# Varying a minibinder against a motility quorum-sensing regulator

The target is a bacterial motility quorum-sensing regulator. Its site spans helices, loops and a short stretch of strand, mixing charged side chains with nonpolar surface. Every structure and binding outcome described here is computed rather than measured.

Target sequence: MEKRKPTYDLGSFQDAARRGEVAVTRTAAQAAQRLGFDYDGMMAVIESMNRRHFYKSMTAYADNAAWQDVYHVPTSAGILYVKFMAGRISAFDLLSFKEK

Starting binder, 82 residues: NMTDEEREIYLVALIKELEAKLVALSALIKGLAAEERRTGSTVVRDQLHAARRADKKTKFQLAVAEEQLANARARIRGGLSN

Modelled complex:
Amino acid sequence: MEKRKPTYDLGSFQDAARRGEVAVTRTAAQAAQRLGFDYDGMMAVIESMNRRHFYKSMTAYADNAAWQDVYHVPTSAGILYVKFMAGRISAFDLLSFKEK
Amino acid sequence: NMTDEEREIYLVALIKELEAKLVALSALIKGLAAEERRTGSTVVRDQLHAARRADKKTKFQLAVAEEQLANARARIRGGLSN
Repeated sequence: MEKRKPTYDLGSFQDAARRGEVAVTRTAAQAAQRLGFDYDGMMAVIESMNRRHFYKSMTAYADNAAWQDVYHVPTSAGILYVKFMAGRISAFDLLSFKEK
Repeated sequence: NMTDEEREIYLVALIKELEAKLVALSALIKGLAAEERRTGSTVVRDQLHAARRADKKTKFQLAVAEEQLANARARIRGGLSN
């Protein structure tokens, strides 16, 4: 399922990046490294995000549990597909960080 | 310039170092979180944020090192098939 309205507040995600409250999945970390980003570079991209970059919110479940927000973020490495959701332990989990 | 065998040895050692750092960071974060709850200190809060960033950075480095190790081992096996 998809919707055109963000589930999460972007400012809250950006604040979490500053506080070390964004957990990066193994898949996202490995994809980001292949693009030449380290952890600090990924957090800098998150801090540069703007509401105009919002693409969609999505879930695999019809019952609205685990909604994920997707942004298409312009960077020097191209337009990035950035996907995140509420985290279980950290405030947010960064699920995707790859070329769009 | 490293061989894949040399890279494997280096990466195994690096992964052990990163895992030990994560154990230490976990203990540090637990202690700082408890102190921040007890005191409300903004200094302790800043230390907690820095420790949480270090923990996430170390986890990122570990994920990358593990992929590099898997790739080096695959190349060693591919070379043996020649």

The binder meets the site with its second helix. Each candidate is made from the running best, initially this starting design, and compared with it.

## Arg52Gly + Lys57Ala

Binder Arg52 forms a salt bridge with target Glu21, while binder Lys57 pairs with target Asp40 and lies against Tyr39. The modelled interface deteriorates sharply, leaving no reliable binding geometry. Losing both charge pairs is a likely cause, and glycine may also loosen the helix.

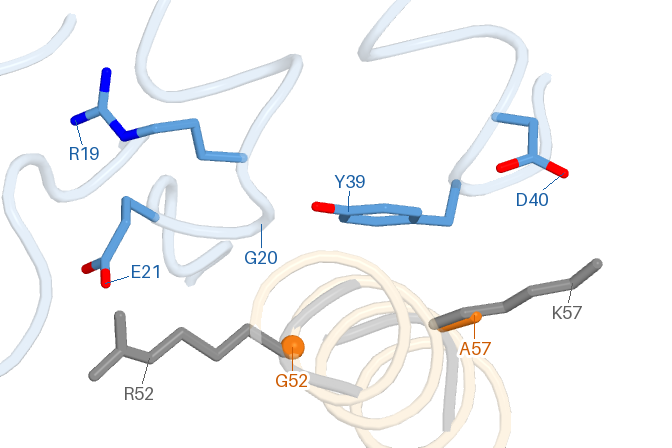
Arg52Gly + Lys57Ala overlaid on the earlier pose near target Glu21, Tyr39 and Asp40, with old side chains gray, new ones orange and target residues blue. Throughout, dashed lines are the polar contacts of just the one model drawn; the text goes by what most predictions agree on, which may be fewer bonds.

## Arg53Glu + Val64Phe

Binder Arg53 hydrogen-bonds to the backbone of target Ala17 and pairs with Asp40; binder Val64 touches target Gln33. The predicted loss is large, with no dependable placement. Glutamate probably repels Asp40, though the bulky phenylalanine may contribute.

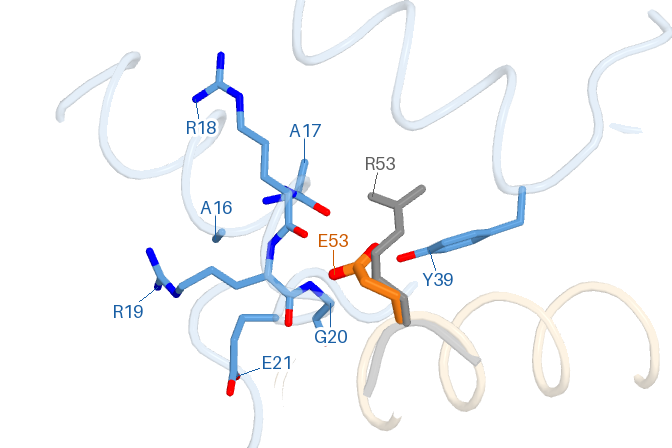
Arg53Glu overlaid on the earlier pose, near target Ala17, Gly20 and Tyr39.

## His49Asn + Phe60Asn

Binder His49 rests against target Arg19, and binder Phe60 sits among target Ala29, Asp38, Tyr39 and Met42. By the model, this candidate is far less likely to bind. Its contacts are uncertain, but a small, polar asparagine seems a poor substitute for a ring covering nonpolar surface.

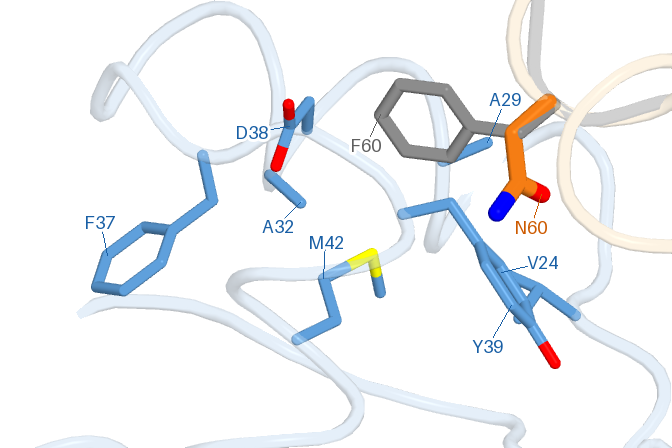
Phe60Asn overlaid on the earlier pose, among target Ala29, Tyr39 and Met42.

## Lys57His + Phe60Lys

Binder Lys57 and Phe60 both touch target Tyr39, and the lysine also pairs with Asp40. The combination is computed to be strongly unfavorable, and no clear arrangement emerges. Mostly neutral histidine probably weakens the charge pair, while the new lysine would bring charge into a largely nonpolar patch.

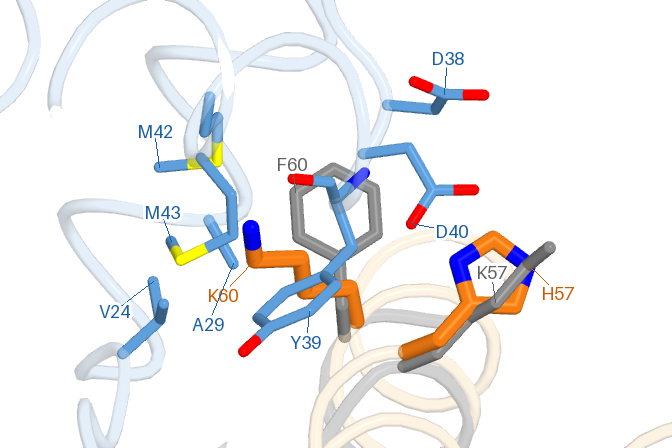
Lys57His + Phe60Lys overlaid on the earlier pose, near target Tyr39, Asp40 and Met42.

## Lys57Asp + Glu66Tyr

Binder Lys57 and Glu66 form salt bridges with target Asp40 and Arg26, respectively. A large predicted loss follows, with the binder's position unresolved. Placing aspartate beside Asp40 plausibly turns attraction into repulsion, although neither replacement is tested alone.

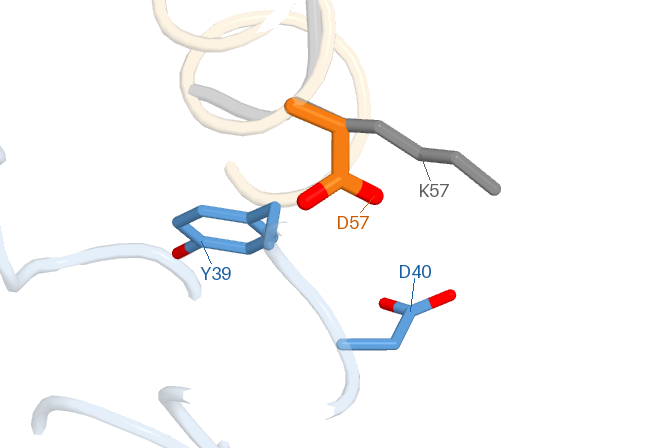
Lys57Asp overlaid on the earlier pose, beside target Tyr39 and Asp40.

## Ser26Ala + Glu66Phe

Ser26, in the binder's first helix, has no lasting target contact; binder Glu66 pairs with target Arg26. The modelled interface improves, and both replacements enter the running best.

Ala26 makes no steady contact either, and Phe66 only grazes target Arg26, so that salt bridge appears dispensable. The contacts do not explain the gain, though alanine's preference for helices may help.

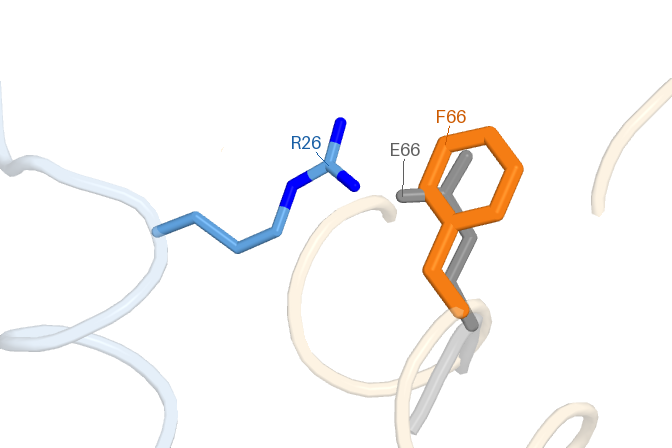
Glu66Phe beside target Arg26.

## Phe60Val + Phe66Val

In the running best, binder Phe60 touches target Gln33 as well as its earlier partners, while binder Phe66 brushes target Arg26. Here the modelled interface deteriorates greatly, and no trustworthy complex forms. Valine may be too short to fill the space at position 60, and its branched side chain suits helices poorly.

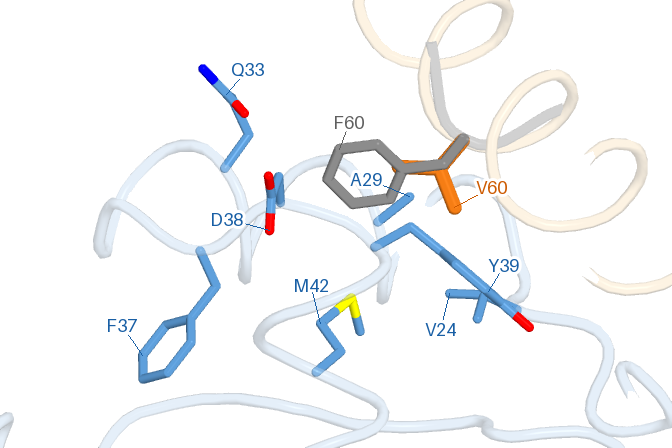
Phe60Val overlaid on the earlier pose, among target Ala29, Gln33, Tyr39 and Met42.

## Phe60Trp + Phe66Tyr

These replacements keep aromatic rings where binder Phe60 meets the patch around target Tyr39 and binder Phe66 skims target Arg26. The result is a large predicted loss, without a settled binding mode. Aromatic character alone seems insufficient: tryptophan may be too big, though the tyrosine could share responsibility.

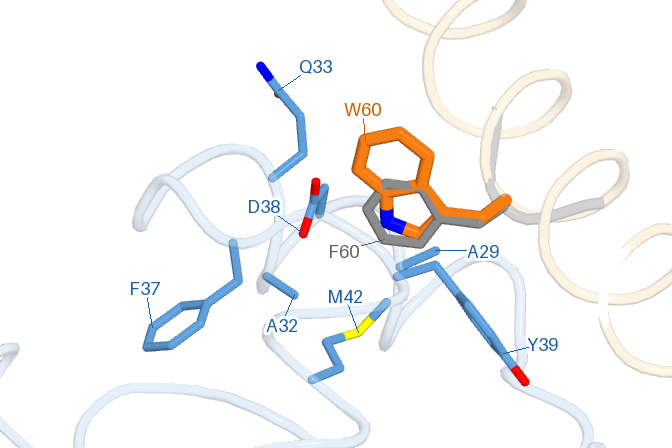
Phe60Trp among target Ala29, Gln33, Tyr39 and Met42.

## Lys56His + Phe60Tyr

Binder Lys56 hydrogen-bonds to target Ser90 and the Gly20 backbone, lying along Val22, Ala23 and Tyr39. Binder Phe60 covers the neighboring patch. Binding becomes much less likely by the model, and new contacts cannot be assigned. Histidine probably lacks lysine's reach, and tyrosine may bury an unpartnered hydroxyl.

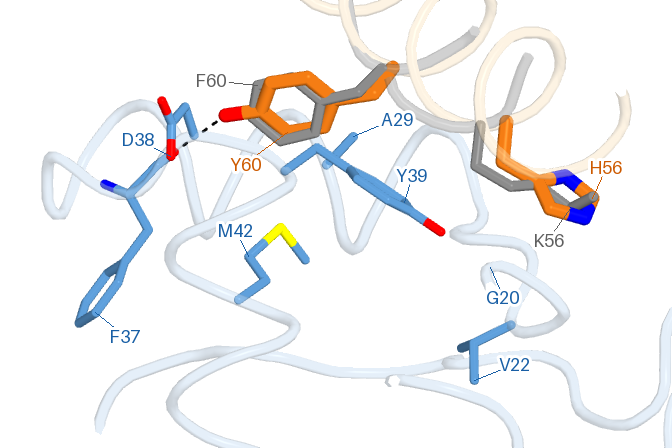
Lys56His + Phe60Tyr near target Gly20, Val22, Tyr39 and Met42.

## Arg53Gln + Lys56His

Binder Arg53 and Lys56 hydrogen-bond to the target backbone at Ala17 and Gly20, respectively. Replacing both is computed to be highly unfavorable, leaving the binder's placement in doubt. The shorter side chains may miss those backbone oxygens, and glutamine cannot keep arginine's salt bridge with target Asp40.

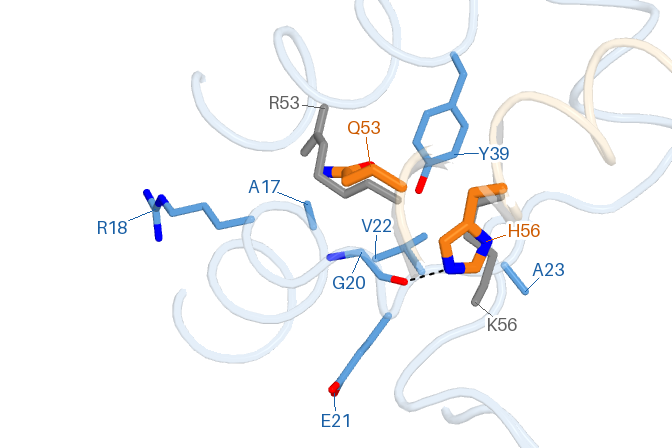
Arg53Gln + Lys56His near target Ala17, Gly20 and Tyr39.

## Arg53Leu + Glu67Ile

Binder Arg53 pairs with target Asp40, while binder Glu67 lies against target Gln30 and pairs with Arg34. The modelled interface deteriorates severely and loses its defined geometry. Nonpolar side chains can form neither salt bridge, and their packing presumably fails to compensate.

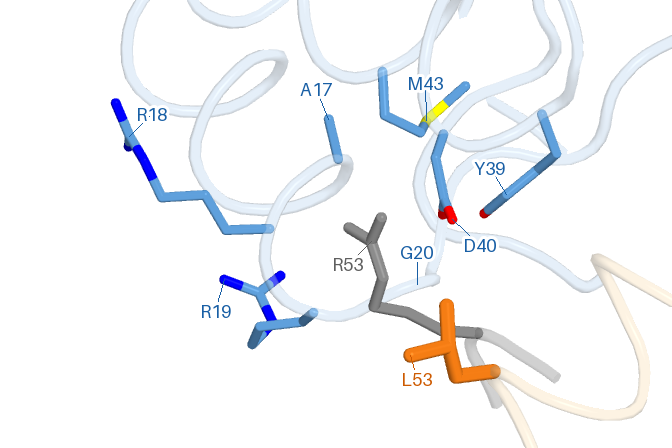
Arg53Leu near target Ala17, Asp40 and Met43.

## Arg53Asn + Val64Leu

Binder Arg53 spans target Ala17, Gly20 and Asp40, and binder Val64 meets target Gln33. The model makes this candidate far less likely to bind and cannot place it reliably. Asparagine is polar but lacks arginine's length and charge, which may matter more than leucine's added bulk.

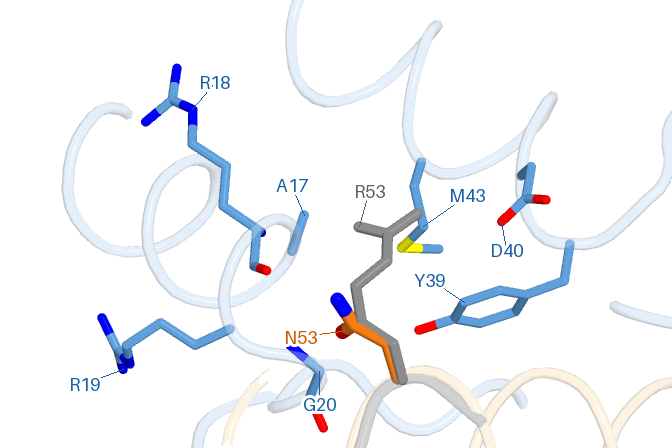
Arg53Asn overlaid on the earlier pose, near target Ala17, Gly20 and Asp40.

## Arg37Lys + Gly78Asn

Neither Arg37, in the binder's first helix, nor Gly78, in its second, consistently touches the target. The pair brings a predicted gain and is carried forward. The new residues also lack steady target contacts, so these offer no explanation. Replacing flexible glycine might steady the end of the helix.

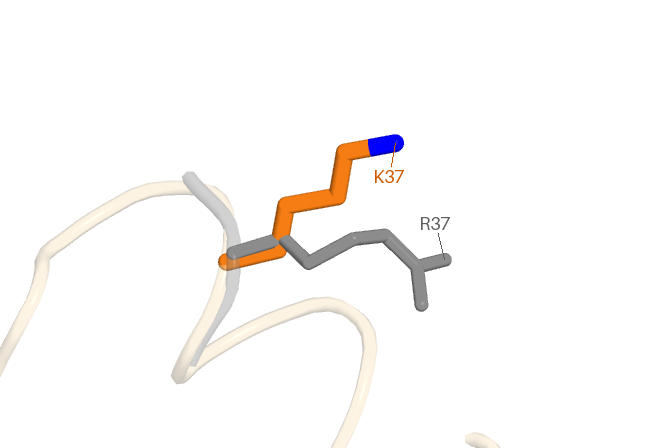
Arg37Lys, with no target residue close enough to draw.

## Arg53Phe + Lys56Trp

Binder Arg53 now also touches target Met43, while binder Lys56 keeps its bond to target Gly20 but no longer bonds to Ser90. This candidate is computed to be very unfavorable, with no convincing bound arrangement. The large rings remove two positive charges and probably cannot reproduce the hydrogen bonds to the target backbone.

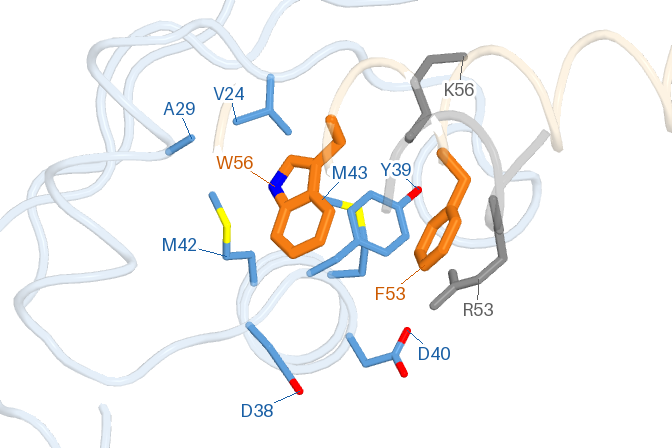
Arg53Phe + Lys56Trp near target Tyr39, Asp40 and Met43.

## Arg53Met + Glu67His

Binder Arg53 and Glu67 complement the charges of target Asp40 and Arg34. The predicted loss is steep, and the new contacts remain undetermined. Methionine is long and flexible but uncharged, and histidine cannot supply glutamate's negative charge, so both salt bridges are presumably lost.

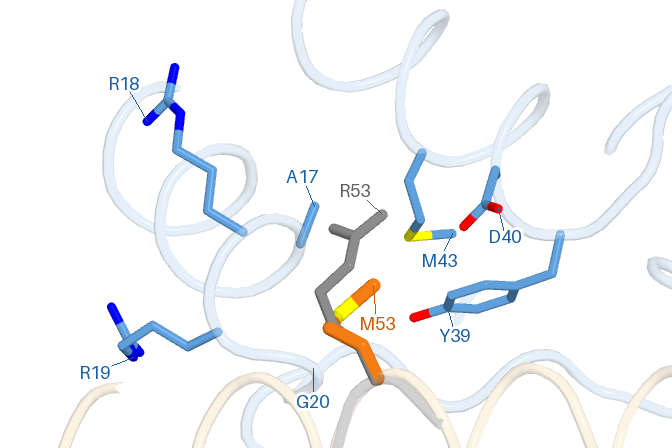
Arg53Met overlaid on the earlier pose, near target Ala17, Asp40 and Met43.

## Ile29Val + Ala74Phe

Ile29 lies in the binder's first helix and Ala74 in its second, both without persistent target contacts. By the model, this candidate is more likely to bind, and it becomes the running best. Neither new residue engages the target steadily. An effect on the binder's own packing is possible, but the contacts leave the cause open.

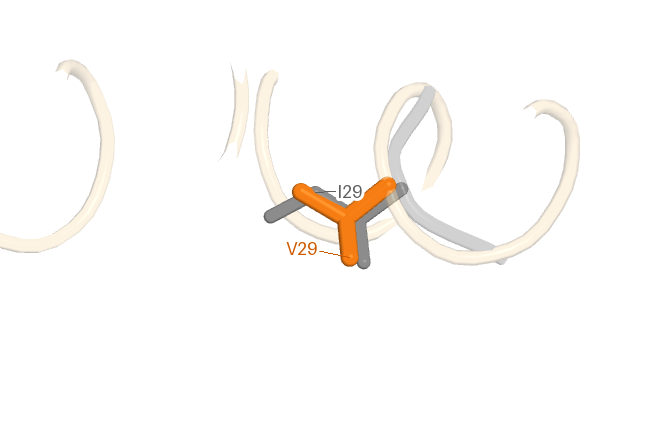
Ile29Val, with no target residue close enough to draw.

## Ser26Ala + Ile29Val + Arg37Lys + Glu66Phe + Ala74Phe + Gly78Asn

The overall best design carries these six replacements. It shows a large predicted gain over the start, and its interface is modelled with confidence. Among the new residues, only Phe66 steadily touches the target, now resting against its Arg26.

Final binder: NMTDEEREIYLVALIKELEAKLVALAALVKGLAAEEKRTGSTVVRDQLHAARRADKKTKFQLAVAFEQLANARFRIRNGLSN

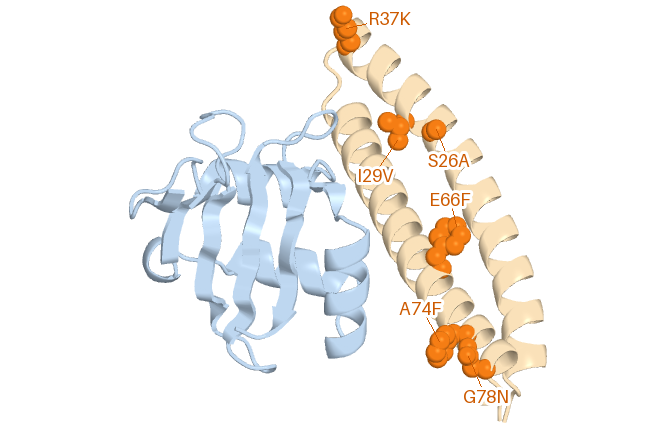
The whole final complex, with the target pale blue, the binder pale orange and side chains that differ from the start as orange spheres.

## What this target wants from a binder

The predictions favor a helix presenting long, positive side chains: Arg52 for target Glu21, Arg53 and Lys57 for target Asp40, and Arg53 and Lys56 for the target backbone at Ala17 and Gly20. They also favor phenylalanine at binder position 60, against target Ala29, Tyr39 and Met42, and glutamate at 67, opposite target Arg34. Binder His49, Ala63 and Val64 add packing, while position 66 accepts phenylalanine in place of a charge partner for target Arg26.

The modelled results argue against neutralizing or reversing the binder's positive cluster, and against making position 60 smaller, larger or more polar. Because replacements come in pairs, each individual preference remains an inference. Every predicted gain preserves the central contacts and alters only the edge of the interface or positions outside it.